Editing a nanobody against a Spirochaetaceae UPF0033 protein

An arginine projecting from a helix was the most distinctive residue of this site on the target, a UPF0033 domain-containing protein from Spirochaetaceae. Its charged tip could form hydrogen bonds and salt bridges, while its long stem offered a surface for packing. All structures and outcomes here were computed, and none was checked by experiment.

Target sequence: MSKTDIQSNKTLELRDEVCPFTLAKSQQGLQELENGQILEVHLGNSESAANVPRSLDLEGHKVLSVDKLGRGHWKVLIEKAE

Starting nanobody: QVQLVESGGGLVQAGGSLRLSCAASRSDFSDLDVGWYRQAPGKQRELVADIDSDGDTYYADSVKGRFTIARDNAKNTAYLQMNSLKPEDTAVYYCNAFKPGSPPSFLWGQGTQVTVSS

Predicted complex (target, then binder):
């Protein structure tokens, strides 16, 4: 059961973005989804890679994974919840 | 069960200092990223400072040069030293511990009030 096998419904490329835009854009992406759908977000700095999943978890969404794929590259999978 | 306990909040005059503590009862504390967030009335909870498991730090622009985050892994505790406090720093401050993974691990404290009077 590898998280790399999960298919996302929407993907955001945010590696060149910084706070607060990375969080705001991720929140906007989730608003465009239905409950149970999966947002995939690509982030370029460690503070966004912590802040985006922390904030979305606080909002009630289910963070499925936070994985560092390489230098300057994190991938976050979030399942939209109520 | 694992908990985060914040302490050190209070009422302080502008220009003053406070030191917040975040104590964890987790044996894997050294593997955790620890962040301080704050939430003022009517605003979203925002990241103030972060220290990762390697000791690398991040600060929001609004607090750079005034706040310092540190960790003491032997005591399972992180600290936020807040100097040159301003009324706009007034908020409830929350500690968060975070570990990347599938799924990631999140722990939030209950918060400590910081009030800066002019």
């Amino acid at each position: 059961m590898s998280k790399t096998d999960i298919q996302s419904n929407k993907t955001l490329e945010l590696r060149d973005e910084v706070c607060p835009f990375t969080l705001a854009k991720s929140q906007q992406g989730l608003q465009e989804l239905e409950n149970g759908q999966i947002l995939e977000v690509h982030l370029g700095n460690s503070e966004s890679a912590a802040n985006v999943p922390r904030s979305l978890d606080l909002e009630g969404h289910k963070v499925l994974s936070v994985d560092k794929l390489g230098r300057g590259h994190w991938k976050v999978l979030i399942e939209k919840a109520e | 069960q694992v908990q985060l306990v914040e302490s050190g909040g209070g009422l302080v005059q502008a220009g003053g200092s406070l030191r917040l503590s975040c104590a964890a009862s987790r044996s894997d504390f050294s593997d955790l990223d620890v962040g301080w967030y704050r939430q003022a009335p009517g605003k979203q909870r925002e990241l103030v400072a972060d220290i990762d498991s390697d000791g690398d730090t991040y600060y929001a622009d609004s607090v750079k040069g005034r706040f310092t985050i540190a960790r003491d892994n032997a005591k399972n505790t992180a600290y936020l030293q807040m100097n040159s406090l301003k009324p706009e720093d007034t908020a409830v401050y929350y500690c968060n511990a975070f570990k990347p993974g599938s799924p990631p691990s999140f722990l939030w404290g209950q918060g400590t009030q910081v009030t800066v009077s002019s």

Numbering ran sequentially along each chain, with no antibody scheme, making that arginine target R54. Each mutant was compared with the parent sequence, meaning the best design up to that point.

The first edit, V34I, changed a CDR1 valine that only grazed target R54. The modelled interaction got stronger, and the edit was kept. Isoleucine stayed just as marginal to R54, so the contacts did not explain the gain.

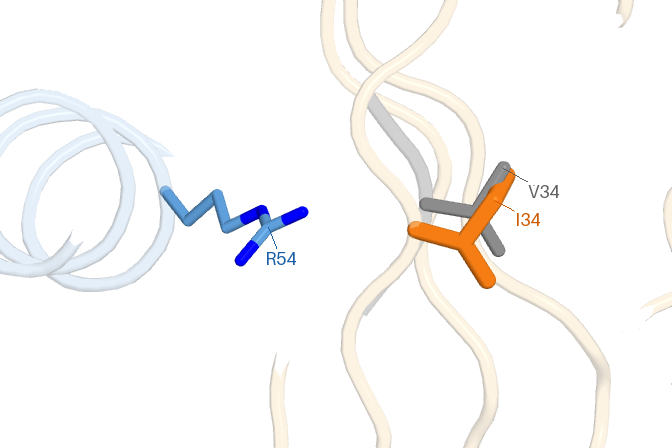
V34I beside target R54, with the old side chain gray, the new one orange and target residues blue. Each close-up shows one of several predicted models, with close polar atoms joined by dashes; the text counts only contacts that most of the models share.

N96W replaced a CDR3 asparagine that hydrogen-bonded to target R54 and rested against it. The mutant scored far below the parent sequence. It could not be placed reliably on the target, perhaps because tryptophan was too bulky for a small polar residue's place.

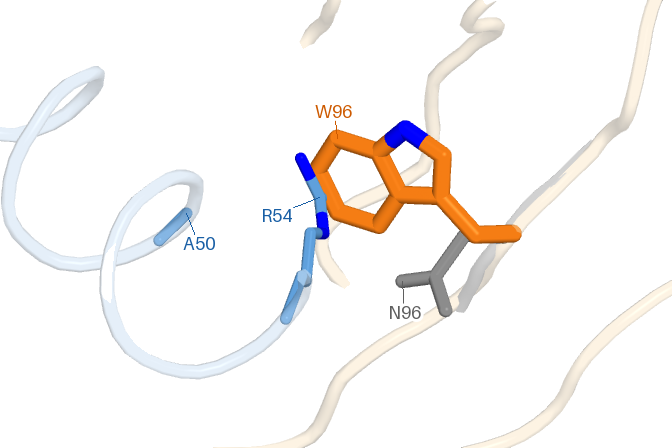
N96W laid onto the earlier design's pose, with target A50 and R54.

D33S changed a CDR1 aspartate that had a backbone hydrogen bond to target R54. The calculation favored it, and S33 joined I34 in the parent sequence. The backbone bond survived. Shedding a charge that formed no salt bridge may have helped, though no new contact showed why.

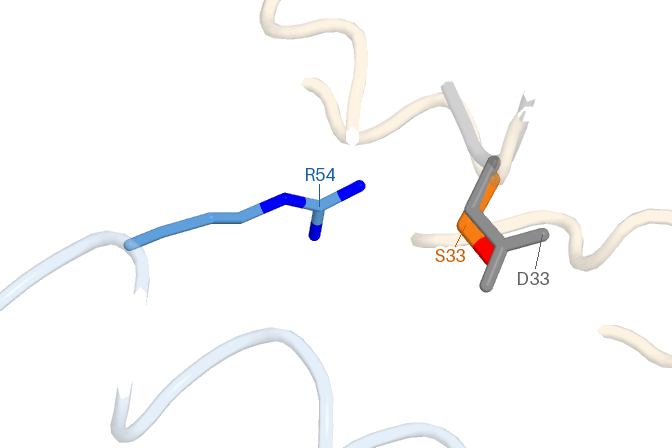
D33S next to target R54.

N96W was then tried on this updated background, again replacing the asparagine bonded to target R54. It was predicted to be very harmful. Tryptophan lay against target A50 and the nanobody shifted, with binder D52 and D54 forming salt bridges to target K68. Binder S33, Y37 and R45 lost their respective contacts with target R54, N51 and L58, suggesting that the ring did not fit the original arrangement.

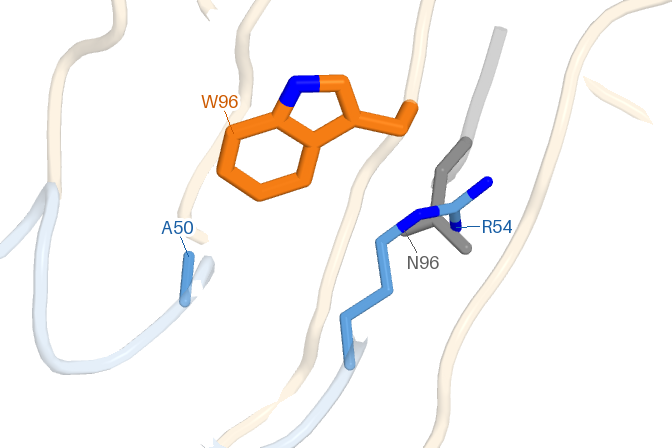
N96W with target A50 and R54.

F98Q removed a CDR3 ring that sat against target A50, P53, R54 and V66. The modelled interaction became much weaker. Glutamine retained only the packing on R54, and binder W108 lost its contact with that arginine. A flexible polar chain was probably a poor cover for this largely nonpolar patch.

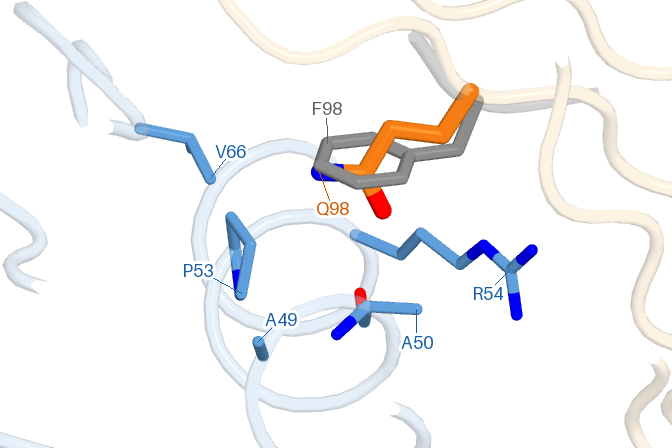
F98Q among target A49, A50, P53, R54 and V66.

G101L added a side chain to a CDR3 glycine whose backbone hydrogen-bonded to the backbone of target V66, in a strand. This mutant scored below the parent sequence. The bond persisted, but leucine added no contact and binder W108 came away from target R54. The loop may have benefited from glycine's flexibility.

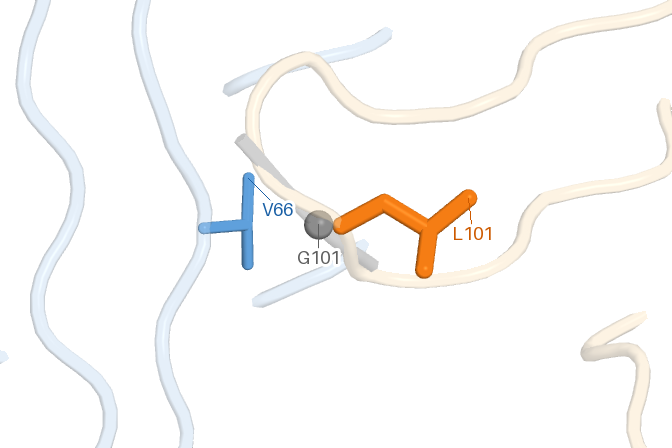
G101L beside target V66.

N96Q lengthened by one carbon the amide side chain that bonded to target R54. The calculation strongly disfavored it. Glutamine hardly met the arginine, and although binder D54 gained a salt bridge to target K68, binder S33, Y37 and R45 lost the same contacts as with tryptophan. Exact reach seemed to matter here, since keeping the amide was not enough.

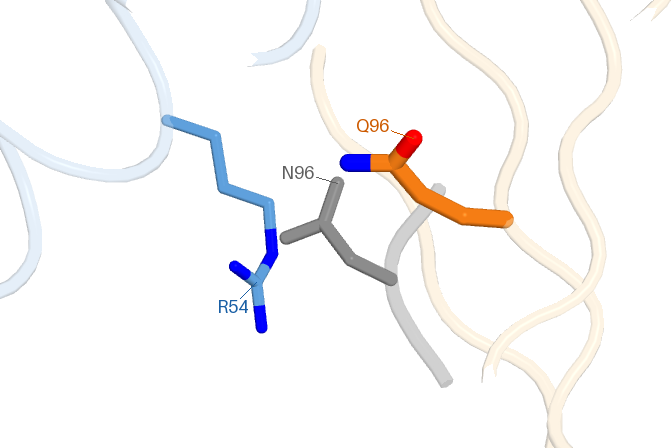
N96Q next to target R54.

F98W enlarged the ring covering target A50, P53, R54 and V66. The result fell far below the parent sequence. Tryptophan kept A50 and V66 and reached target A49 and W74, but left P53 and R54. New contacts appeared elsewhere, while those of binder S33, Y37 and R45 were again lost. The larger ring apparently drew the interface away from the arginine.

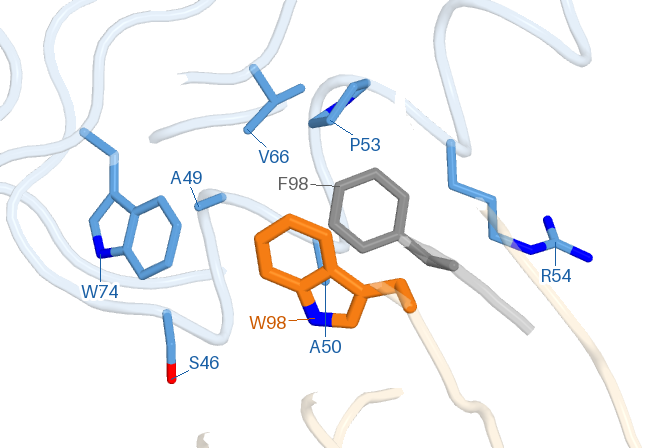
F98W with target S46, A49, A50, P53, R54, V66 and W74.

F106I exchanged a CDR3 phenylalanine lying against target P53, R54, D57 and V63 for a smaller, branched residue. It was predicted to be helpful and was carried forward. Isoleucine gave up V63 but held the rest, and binder F98 gained a contact with target A49. Less bulk at 106 may have let that ring settle more closely.

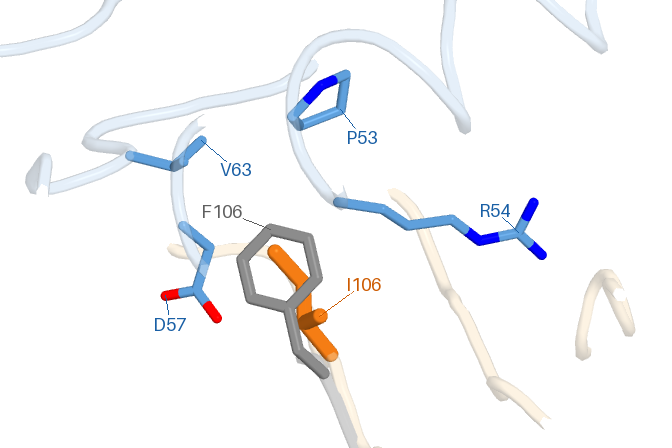
F106I among target P53, R54, D57 and V63.

P104E replaced a CDR3 proline resting on target strand residues V63, S65 and V66. The mutant was heavily disfavored by the calculation. No dependable pose emerged, so its contacts were unknown. Plausibly, glutamate both loosened the loop and put a charge against the valines.

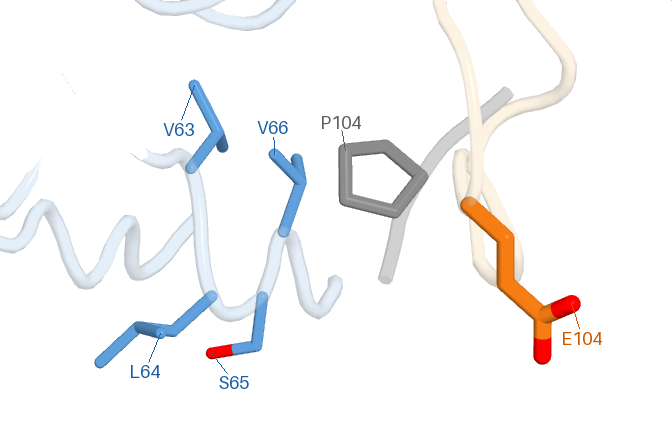
P104E laid onto the earlier design's pose, with target V63, L64, S65 and V66.

D50S removed the CDR2 carboxylate that formed a salt bridge with target R54. The modelled interaction weakened sharply. Serine only brushed target E47 and R54, and binder F98 lost target A49. A new hydrogen bond from binder S33 to R54 seemed a poor substitute for the charge pair.

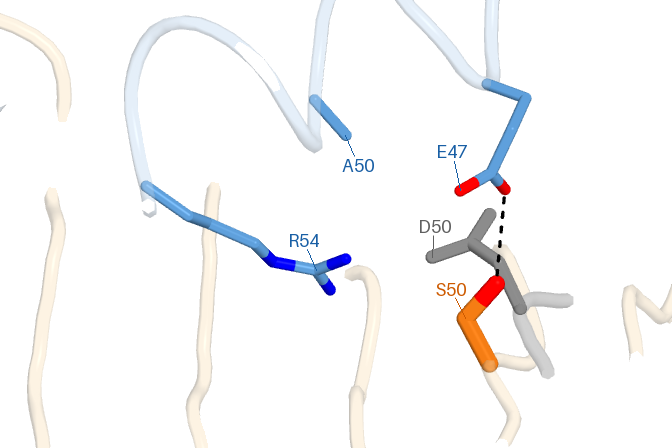
D50S with target E47, A50 and R54.

D50W put a large aromatic residue in place of the same salt bridge partner of target R54. It too scored far below the parent sequence. Tryptophan leaned on target S46 and E47, and binder S33 and W108 gained hydrogen bonds, but binder Y58, F98 and I106 each lost some packing. With small and large replacements both disfavored, the missing charge was the likeliest shared cause.

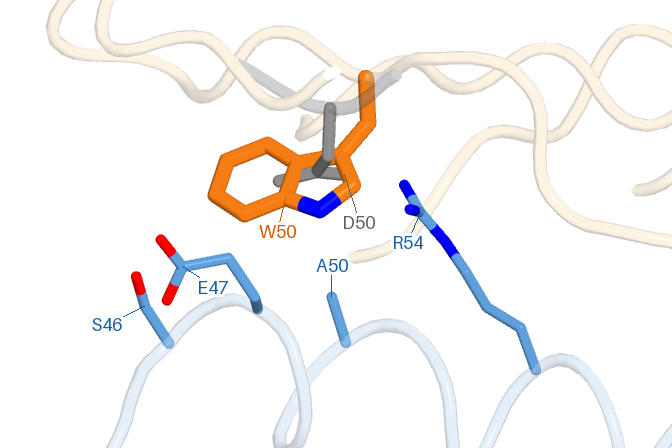
D50W with target S46, E47, A50 and R54.

D52V changed a CDR2 aspartate that, in the current parent sequence, hydrogen-bonded to target S46. The edit was predicted to be harmful. Valine made only glancing contact with the serine, and its inability to accept that bond probably accounted for the decline.

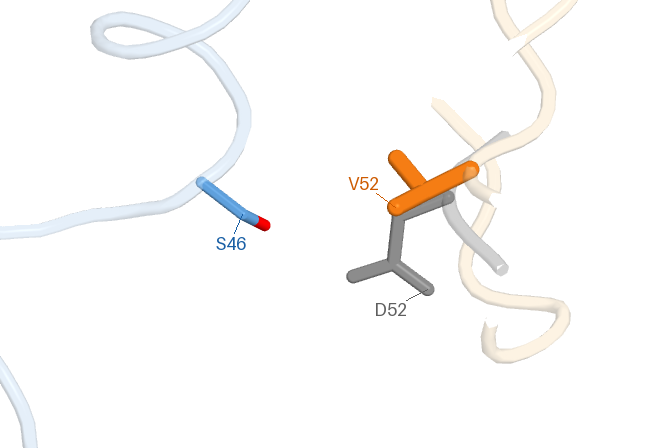
D52V beside target S46.

Y58V shortened a CDR2 tyrosine that spanned target C19 and E47. The modelled interaction got weaker. Valine kept E47 but not C19, while binder W108 gained a hydrogen bond to target D57. The ring's reach was probably what valine lacked.

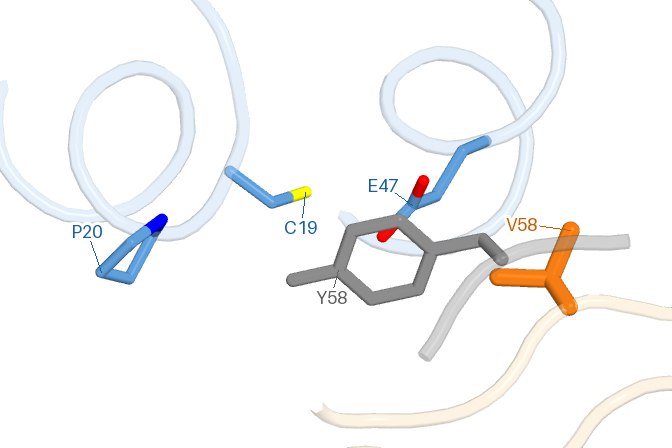
Y58V with target C19, P20 and E47.

Y58I substituted isoleucine for the same tyrosine over target C19 and E47. The calculation disfavored it by a wide margin. Again only E47 was retained and binder W108 bonded to target D57, but binder F98 also lost target A49. Neither branched residue seemed able to replace the ring, and the extra loss may have contributed to the steeper fall.

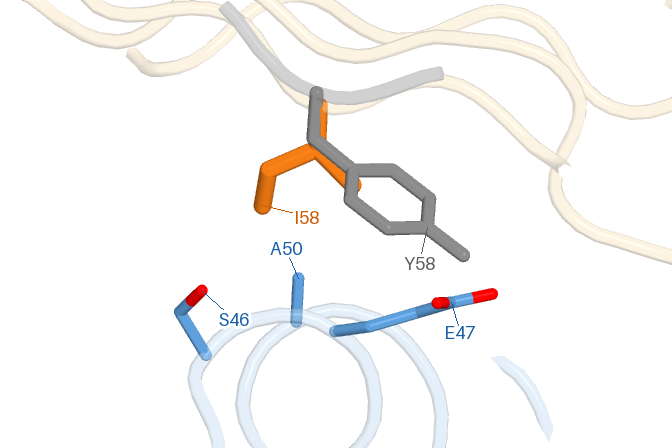
Y58I with target S46, E47 and A50, the old binder laid onto the new pose.

F98Y added a hydroxyl to the ring that now contacted target A49, A50, P53, R54 and V66. It scored below the parent sequence. Tyrosine hydrogen-bonded to the backbone of A49 and stayed against A50, P53 and R54, but lost V66. The new bond probably did not repay the lost packing and the cost of burying a polar group.

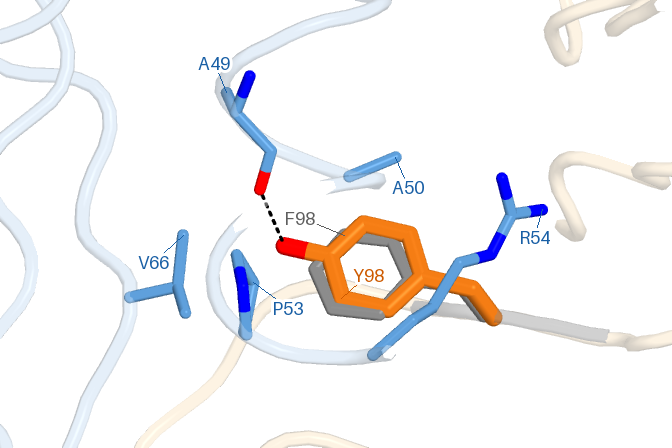
F98Y among target A49, A50, P53, R54 and V66.

The best design overall carried V34I, D33S and F106I. It scored far above the starting nanobody, and its interface was predicted with confidence.

Final nanobody: QVQLVESGGGLVQAGGSLRLSCAASRSDFSDLSIGWYRQAPGKQRELVADIDSDGDTYYADSVKGRFTIARDNAKNTAYLQMNSLKPEDTAVYYCNAFKPGSPPSILWGQGTQVTVSS

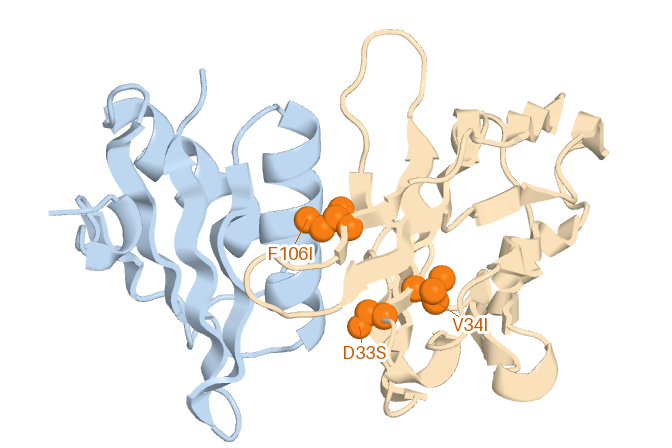
The final complex, with the target pale blue, the binder pale orange and side chains that differ from the start as orange spheres.

The predictions favored a binder that surrounded target R54, using an aspartate at 50 for the salt bridge, an asparagine at 96 for a closely fitted hydrogen bond, and a backbone bond at 33, where serine was preferred to aspartate. Framework Y37 and W108 also packed against the arginine, though neither was edited. In CDR2, the calculation preferred a hydrogen bond acceptor at 52 for target S46 and a tyrosine at 58 reaching target C19 and E47.

In CDR3, it favored phenylalanine at 98 over the target's nonpolar patch, glycine at 101 and proline at 104 along the target strand, and a compact isoleucine at 106. Isoleucine at 34, in CDR1, helped for no visible reason. The changes to avoid, by these predictions, were losing the charge at 50, enlarging 96, making 98 larger or more polar, trading the ring at 58 for a branched chain, and putting glutamate at 104, even where an edit brought new contacts elsewhere.